# Reading a Helix Glutamate: A Nanobody Against a Bacterial DNA-Repair Methyltransferase

The most distinctive residue at this site is a glutamate on a helix of the target, an acidic side chain within reach of two of the binder's loops. The target was a bacterial methylated-DNA–[protein]-cysteine S-methyltransferase, a protein that repairs alkylated DNA by moving the alkyl group onto one of its own cysteines. The binder was a nanobody. All structures and binding outcomes here were computed by a model; none were measured.

Target sequence: MDFAKIVLEHVSKIPCGKVLTYKELASATGRPRAYRAVGNALHHNPRPLEVPCHRVIKSDGRVGGYIYGSKKKIGLLRQEGIKIEHGRIRNFTK

Starting nanobody: QVQLVESGGGLVQPGRSLRLSCAASGYTLSDEAIAWYRQAPGKQRELVASIDKYGITYYADSVKGRFTISRDNGKNTVYLQMNSLKPEDTAVYYCNVGVEDYWGQGTQVTVSS

The two are predicted to dock like this:
């Protein structure tokens, strides 16, 4: 199976209101150091309404980029009950 | 000091089962993504199974339905139950804490008649 497809399949299972970091996703999908490849898979997500790429964030708790921009990503996360201040998830633990 | 120790490997006949353990010391596994990898001679290391902090699992196609990853947070240990073993499963098996990139030393599994 293509690595990008494995990444997107894993992301599709992240529950609403929960997040994974790029590092966690890379680890769970078999290339624990492939953060750039993970990011590319999420950036080229062909189904952004079905695969919730907005639930993948940076390891320091910053929300990071999104195909439709960081403002949209923050809005989606907030709709799911995640508290975000200054582009960072409040009380984030790695 | 963090240490991951794999155990439970061995020589078994095709069709038999083994259960691998990965015990951690100096590090708590409970909210970590943990993976089992394997490497056969002359081949690249490949992901076999993983479990993330939410319990979402992944299995390589070659082991799906035969292998089960699980964790026991009370024992700070992750397991790989390997059923219906085939000669193609012969490899050194490693556990990995991916976020911190910790690796064990590996345990040999040999499936041969």
């Amino acid at each position: 199976m293509d690595f990008a497809k494995i990444v997107l399949e894993h992301v599709s299972k992240i529950p609403c209101g929960k997040v994974l970091t790029y590092k966690e996703l890379a680890s769970a999908t078999g290339r624990p150091r492939a953060y750039r490849a993970v990011g590319n898979a999420l950036h080229h997500n062909p189904r952004p309404l079905e695969v919730p790429c907005h639930r993948v964030i940076k390891s320091d708790g910053r929300v990071g980029g999104y195909i439709y921009g960081s403002k949209k990503k923050i809005g989606l996360l907030r709709q799911e009950g995640i508290k975000i201040e200054h582009g960072r998830i409040r009380n984030f633990t790695k | 000091q963090v240490q991951l120790v794999e155990s439970g490997g061995g020589l078994v006949q095709p069709g038999r089962s083994l259960r691998l353990s990965c015990a951690a010391s100096g590090y708590t596994l409970s909210d970590e993504a943990i993976a089992w990898y394997r490497q056969a001679p002359g081949k690249q290391r490949e992901l076999v199974a993983s479990i993330d902090k939410y319990g979402i699992t992944y299995y390589a196609d070659s082991v799906k339905g035969r292998f089960t990853i699980s964790r026991d947070n009370g024992k700070n240990t992750v397991y790989l139950q390997m059923n219906s073993l085939k000669p193609e499963d012969t490899a050194v098996y490693y556990c990995n804490v991916g976020v911190e990139d910790y690796w064990g030393q590996g345990t040999q599994v040999t499936v041969s008649s």

Residues are numbered sequentially along each chain. The glutamate is Glu24 of the target. In the starting design, binder Lys53 (CDR2) formed a salt bridge with it, and binder Val99 (CDR3) lay against it and target Lys23. Elsewhere in CDR2, Tyr54 covered the target loop Lys18-Val19-Leu20, while Asp52, Ile56 and Tyr58 met the helix residues His10, Lys13 and Ile6. This design was the first reference.

## A33K

The first candidate carried one change in CDR1, A33K, and was expected to be a much weaker binder. Ala33 had only grazed target Glu24 and Ser27. Lysine could in principle have attracted Glu24, but the model found no dependable placement for it. Its length may have been too much for a position so near the helix. The reference stood.

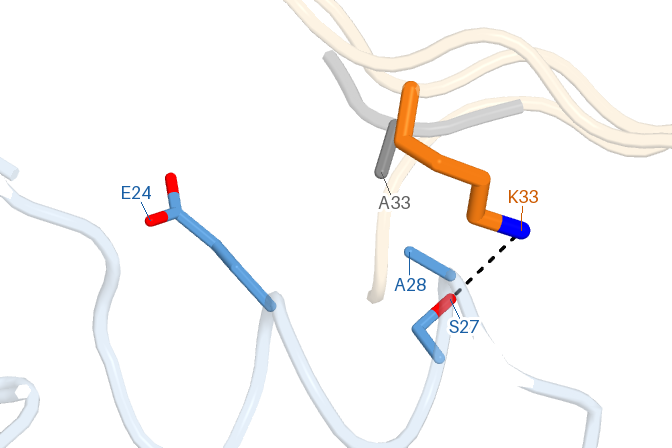
Close-up of A33K near target Glu24, Ser27 and Ala28, with the old side chain in gray, the new one in orange and the target in blue. Throughout, dashed lines are the polar contacts of just the one model drawn; the description keeps to bonds found in a majority of the models.

## Y54D and V99E

This candidate paired Y54D in CDR2 with V99E in CDR3, and its predicted affinity fell sharply. Tyr54 had rested on target Pro15, Lys18, Val19 and Leu20, and its side chain had hydrogen-bonded to the backbone of Val19. Val99 had lain against Lys23 and Glu24. The new contacts could not be read with confidence. Aspartate lacks tyrosine's aromatic surface, a likely part of the loss, but the share of each change is unknown. The reference was kept.

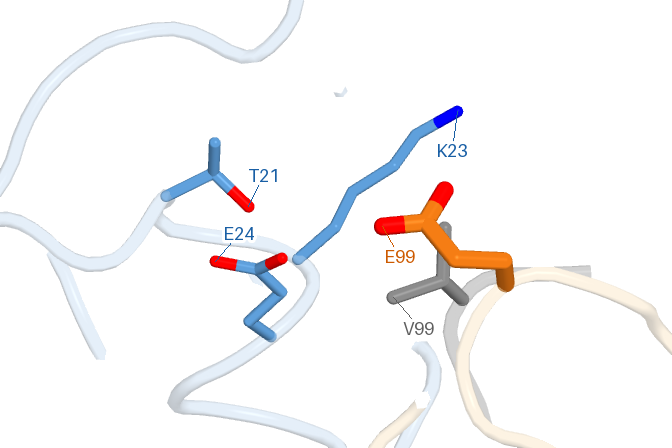
Close-up of V99E, laid onto the earlier design's pose, near target Thr21, Lys23 and Glu24.

## D52H and Y58S

With D52H and Y58S together in CDR2, predicted binding was greatly reduced. Asp52 had hydrogen-bonded to target His10 and lain against it, while Tyr58 had covered Ile6. Neither replacement could be placed reliably. Serine is too small to cover Ile6 as tyrosine did, which may have contributed, though the pair leaves the cause open. The reference did not change.

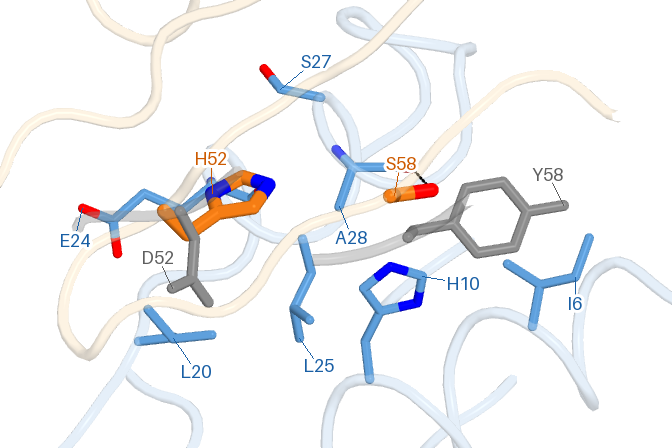
Close-up of D52H and Y58S near target Ile6, His10 and Leu20.

## G98D and D101S

Two CDR3 changes, G98D and D101S, made a candidate predicted to bind more weakly, by a plain margin. The backbone of Gly98 had hydrogen-bonded to target Ser27, and Asp101 had formed a salt bridge with Arg33. Serine carries no charge to keep that bridge, and aspartate adds a charged side chain where glycine had none. Either might have mattered; the uncertain model could not say which. The reference remained.

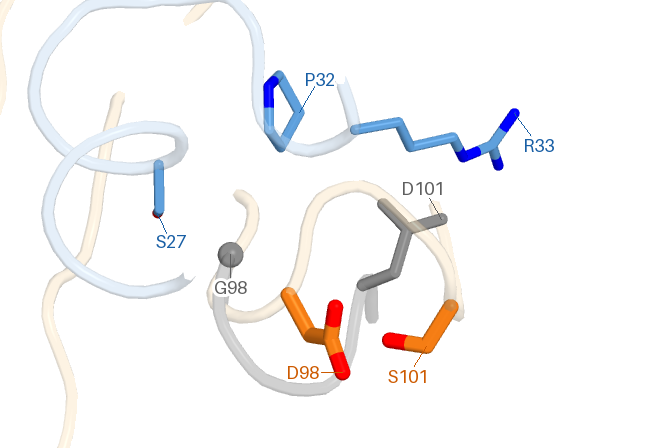
Close-up of G98D and D101S, laid onto the earlier design's pose, near target Ser27, Pro32 and Arg33.

## I56V and D101S

Here D101S returned, now beside I56V in CDR2, and the candidate was expected to be a far weaker binder. Ile56 had sat against target His10 and Lys13, and valine is only slightly smaller. Asp101 had again given up its salt bridge with Arg33. No trustworthy contacts emerged for either new residue, and the old ones do not explain so large a drop. The reference was retained.

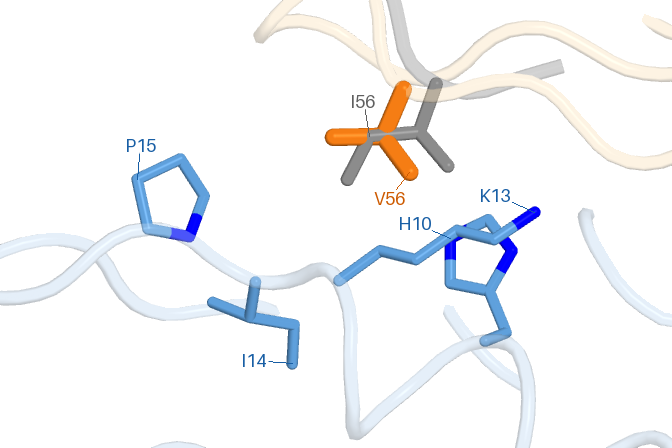
Close-up of I56V near target His10, Lys13 and Ile14.

## K53R and Y54W

Two neighboring CDR2 changes, K53R and Y54W, were expected to enhance affinity. Arg53 kept the salt bridge with target Glu24 and the contact with Leu20, and it also reached Lys94. Trp54 kept its side-chain hydrogen bond to the backbone of Val19 and its contact with Lys18 and Leu20, but left Pro15. Nearby, Asp52 shifted its packing from His10 to Leu20, and Gly98 lost its backbone hydrogen bond to Ser27. Retained positive charge and a broader aromatic surface probably suited this region, although the two changes were not separated. Both were carried into the new reference.

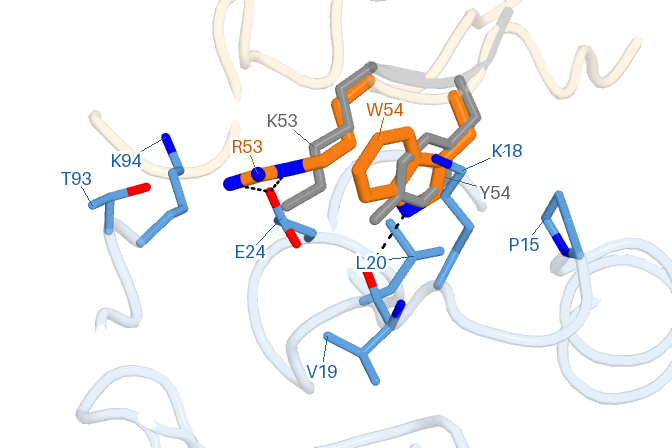
Close-up of K53R and Y54W near target Lys18, Val19, Leu20 and Glu24.

## D31N and D101N

Adding D31N in CDR1 and D101N in CDR3 gave a candidate predicted to bind more tightly. Asp31 had made slight contact with target Glu24 and Lys94; Asn31 touched both lightly, and Thr93 too. Asn101 lost the salt bridge with Arg33 and kept only a faint contact there. Removing a negative charge near Glu24 may have eased repulsion, enough to outweigh the lost bridge, but that is a guess about a pair. Both changes joined the reference.

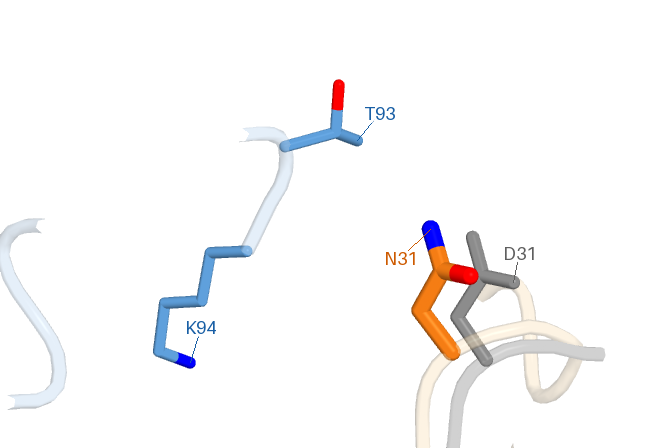
Close-up of D31N near target Thr93 and Lys94.

## I56S and V99K

I56S in CDR2 and V99K in CDR3 together reduced predicted affinity by a plain margin. In the reference, Ile56 had met target His10, Lys13 and Ile14; Ser56 met only Lys13. Val99 had covered Lys23 and Glu24, with a backbone hydrogen bond to Ser27; Lys99 merely grazed Lys23. New contacts from Tyr37 to Gly30, Ser50 to His10 and Trp54 to Pro15 did not make up the difference. A small polar serine was probably a poor stand-in for isoleucine, and like charges at Lys99 and Lys23 may also have hurt. The reference held.

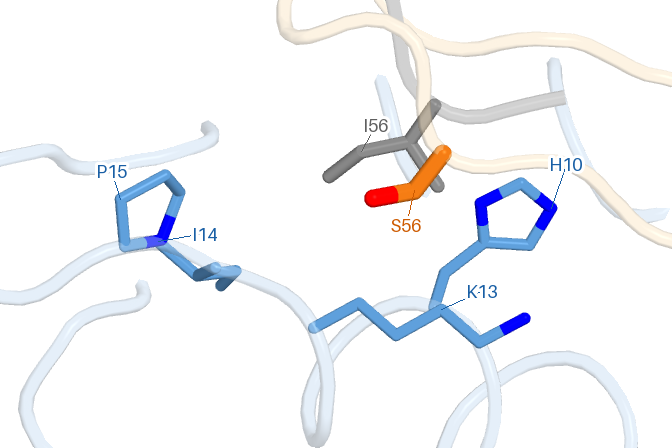
Close-up of I56S near target His10, Lys13 and Ile14.

## R53E

The single change R53E, in CDR2, was predicted to bind far more weakly. Arg53 had paired with target Glu24 in a salt bridge, rested on Leu20 and hydrogen-bonded through its side chain to the backbone of Thr93. Glutamate reverses the charge, so repulsion from Glu24 is the likely reason, though no reliable arrangement was available to show it. The reference was unaltered.

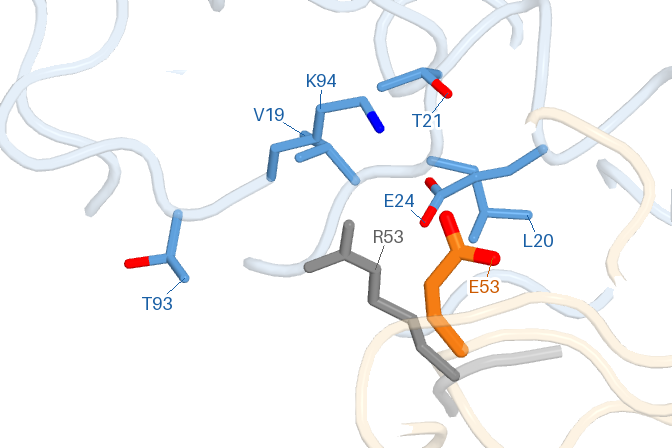
Close-up of R53E, laid onto the earlier design's pose, near target Leu20, Glu24 and Thr93.

## D52N and I56V

For D52N with I56V, both in CDR2, predicted binding was greatly reduced. Asp52 had hydrogen-bonded to target His10 and touched Leu20; Ile56 had covered His10, Lys13 and Ile14. Asparagine is close in size to aspartate but lacks its negative charge, which may have suited His10. Since the model was unsure of both new side chains, blame cannot be divided. The reference carried on.

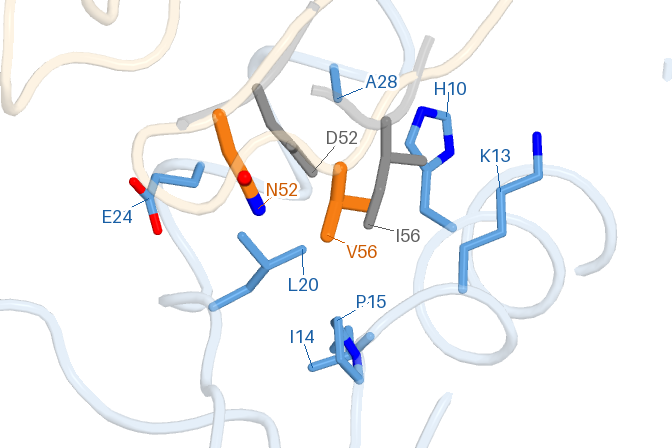
Close-up of D52N and I56V near target His10, Lys13, Ile14 and Leu20.

## A33W

A33W, alone in CDR1, was expected to reduce affinity strongly. Ala33 now lay against target Glu24 and Ala28. Tryptophan is far larger, and there was probably no room for it beside the helix; its modelled position was too doubtful to confirm this. The reference stayed put.

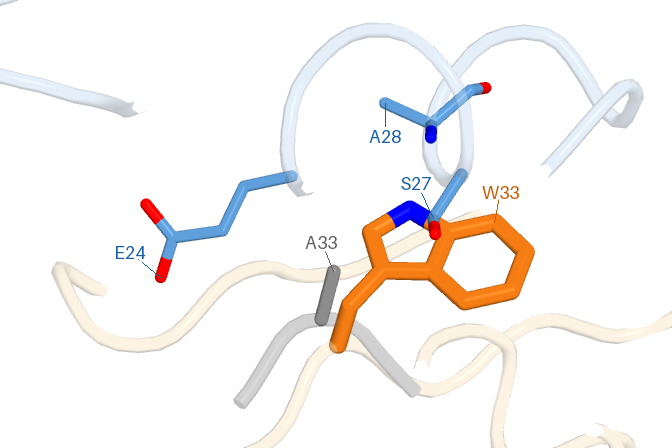
Close-up of A33W near target Glu24, Ser27 and Ala28.

## N31L and V99S

N31L in CDR1 and V99S in CDR3 left predicted binding essentially unchanged. Leu31 settled on target Thr93 in place of Asn31's light touches on Glu24, Thr93 and Lys94. Ser99 kept the backbone hydrogen bond to Ser27 but lost valine's contact with Lys23 and Glu24, while Tyr37 gained contact with Gly30. Gains and losses may have cancelled. Neither change was adopted.

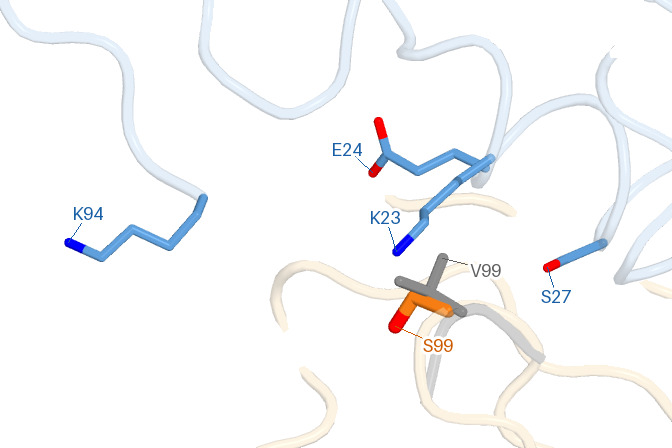
Close-up of V99S near target Lys23, Glu24 and Ser27.

## W54Y and I56T

With W54Y and I56T in CDR2, the candidate was expected to be a much weaker binder. Tyr54 still met target Lys18 and Leu20, added Val19, and kept the side-chain hydrogen bond to Val19's backbone. Thr56 held only Lys13, losing His10 and Ile14, while Tyr37 gained Gly30. Threonine's smaller, more polar side chain may explain part of the fall, but tryptophan had been lost as well. The reference persisted.

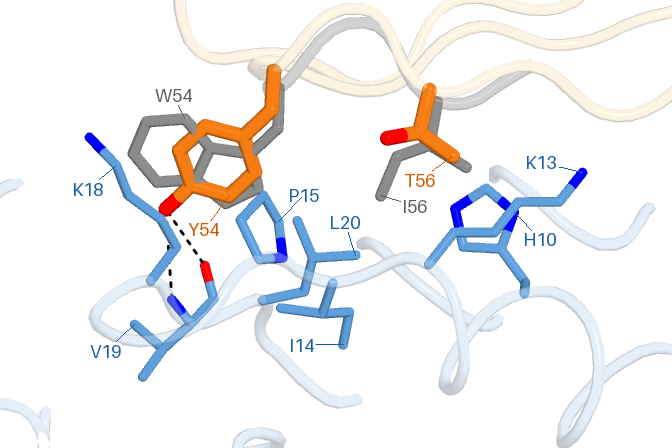
Close-up of W54Y and I56T near target His10, Ile14, Lys18 and Leu20.

## I56P

I56P was tested by itself, and predicted affinity fell steeply. Ile56 had covered target His10, Lys13 and Ile14. Proline is nonpolar too, so polarity is not the obvious culprit; its compact ring may simply fill the space differently. The model gave no firm view of the new contacts. The reference was not replaced.

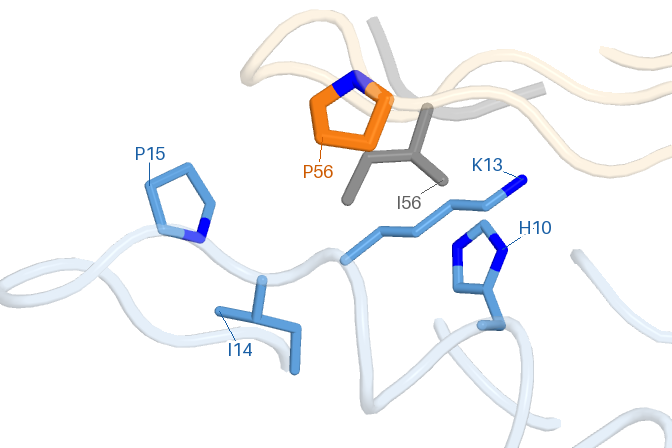
Close-up of I56P near target His10, Lys13 and Ile14.

## N31Q and A33K

This CDR1 pair, N31Q and A33K, was predicted to bind much more weakly. Asn31 had only brushed target Glu24, Thr93 and Lys94, whereas Ala33 had lain against Glu24 and Ala28. The new side chains had no dependable placement. Lys33 had also fared badly alone in the starting design, so it probably contributed here; the effect of Gln31 is unknown. The reference endured.

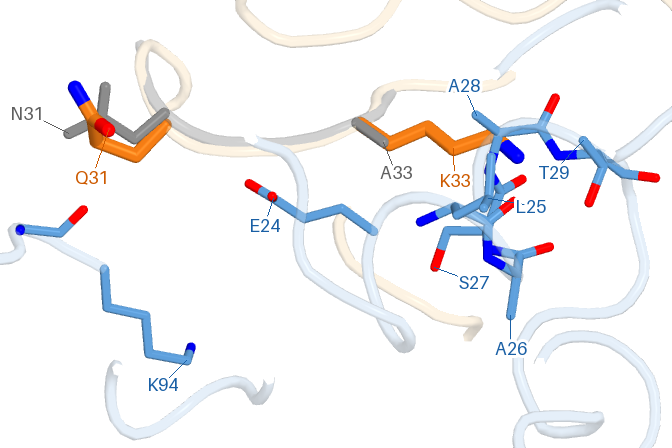
Close-up of N31Q and A33K, laid onto the earlier design's pose, near target Glu24, Ala28, Thr93 and Lys94.

## A33V

A33V, a lone change in CDR1, was expected to enhance affinity by a large margin. Val33 kept the contacts with target Glu24 and Ala28 and added Ser27. The modest gain in nonpolar bulk probably filled space that alanine had left open. Valine entered the reference.

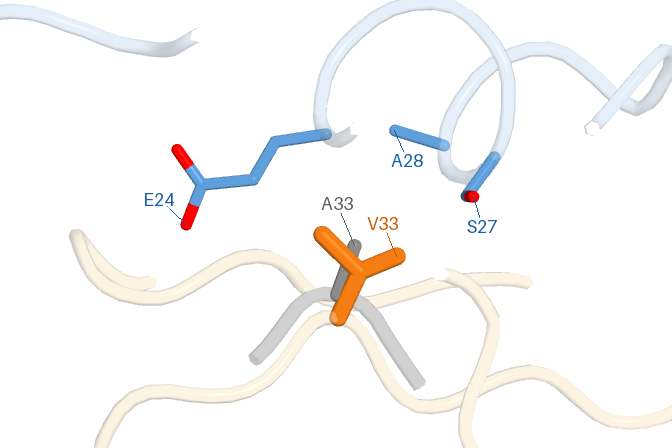
Close-up of A33V near target Glu24, Ser27 and Ala28.

## V33A and W54Y

V33A undid the previous change and came with W54Y; predicted binding was greatly reduced. Ala33 kept target Ser27 and Ala28 but lost Glu24. Tyr54 gained Pro15 and Val19 while keeping Lys18, Leu20 and the hydrogen bond to Val19's backbone. Asp52 regained His10 packing, and Arg53 lost Leu20. Losing valine's bulk likely accounts for much of the fall, while the role of Tyr54 remains unclear. The reference kept both Val33 and Trp54.

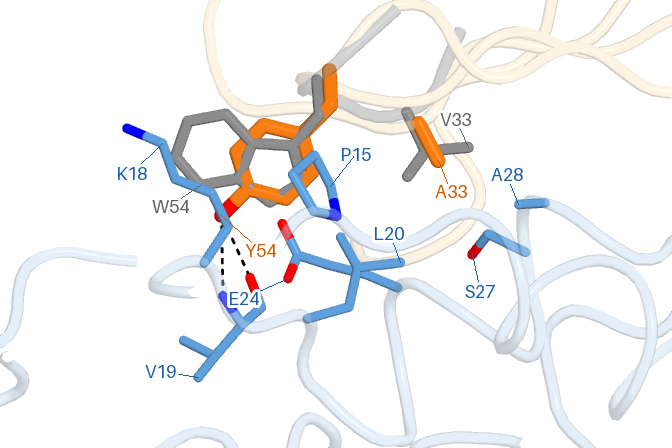
Close-up of V33A and W54Y near target Lys18, Leu20, Glu24 and Ser27.

## The overall best design

The best design was the reference carrying D31N, A33V, K53R, Y54W and D101N. It was predicted to bind far more tightly than the starting nanobody, with a confidently modelled interface.

Final nanobody: QVQLVESGGGLVQPGRSLRLSCAASGYTLSNEVIAWYRQAPGKQRELVASIDRWGITYYADSVKGRFTISRDNGKNTVYLQMNSLKPEDTAVYYCNVGVENYWGQGTQVTVSS

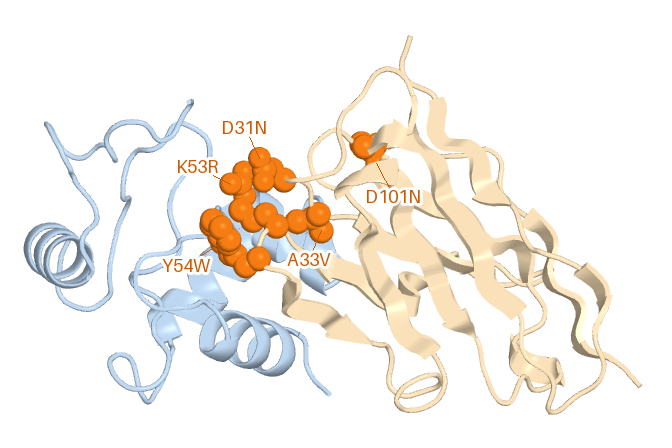
The whole final complex, with the target in pale blue, the binder in pale orange and the side chains that differ from the start as orange spheres.

## What this target wants from a binder

The predictions favored a compact nonpolar side chain at binder position 33, against target Glu24, Ser27 and Ala28. Valine did better than alanine, while lysine and tryptophan did badly. Position 53 called for positive charge facing Glu24: arginine served well, and glutamate alone was costly.

At position 54, a broad aromatic side chain suited Lys18 and Leu20 and could hydrogen-bond to Val19's backbone. Tryptophan was favored over tyrosine, though always alongside another change. Position 56 favored isoleucine against His10, Lys13 and Ile14. Proline failed alone; valine, serine and threonine failed only in pairs, so their individual costs are less certain.

Aspartate at 52, facing His10, and tyrosine at 58, over Ile6, also looked worth keeping, on evidence from paired changes only. At 99, valine covered Lys23 and Glu24; serine was tolerated beside N31L, while the charged replacements appeared only in weaker pairs. Asparagine at 31 and 101 helped as a pair, so the Arg33 salt bridge did not seem essential. Leu47 and Ser50, which met Thr29, Gly30 and Ala28, were never varied.

Above all, the predictions advise against negative charge at position 53 and against long or bulky side chains at position 33.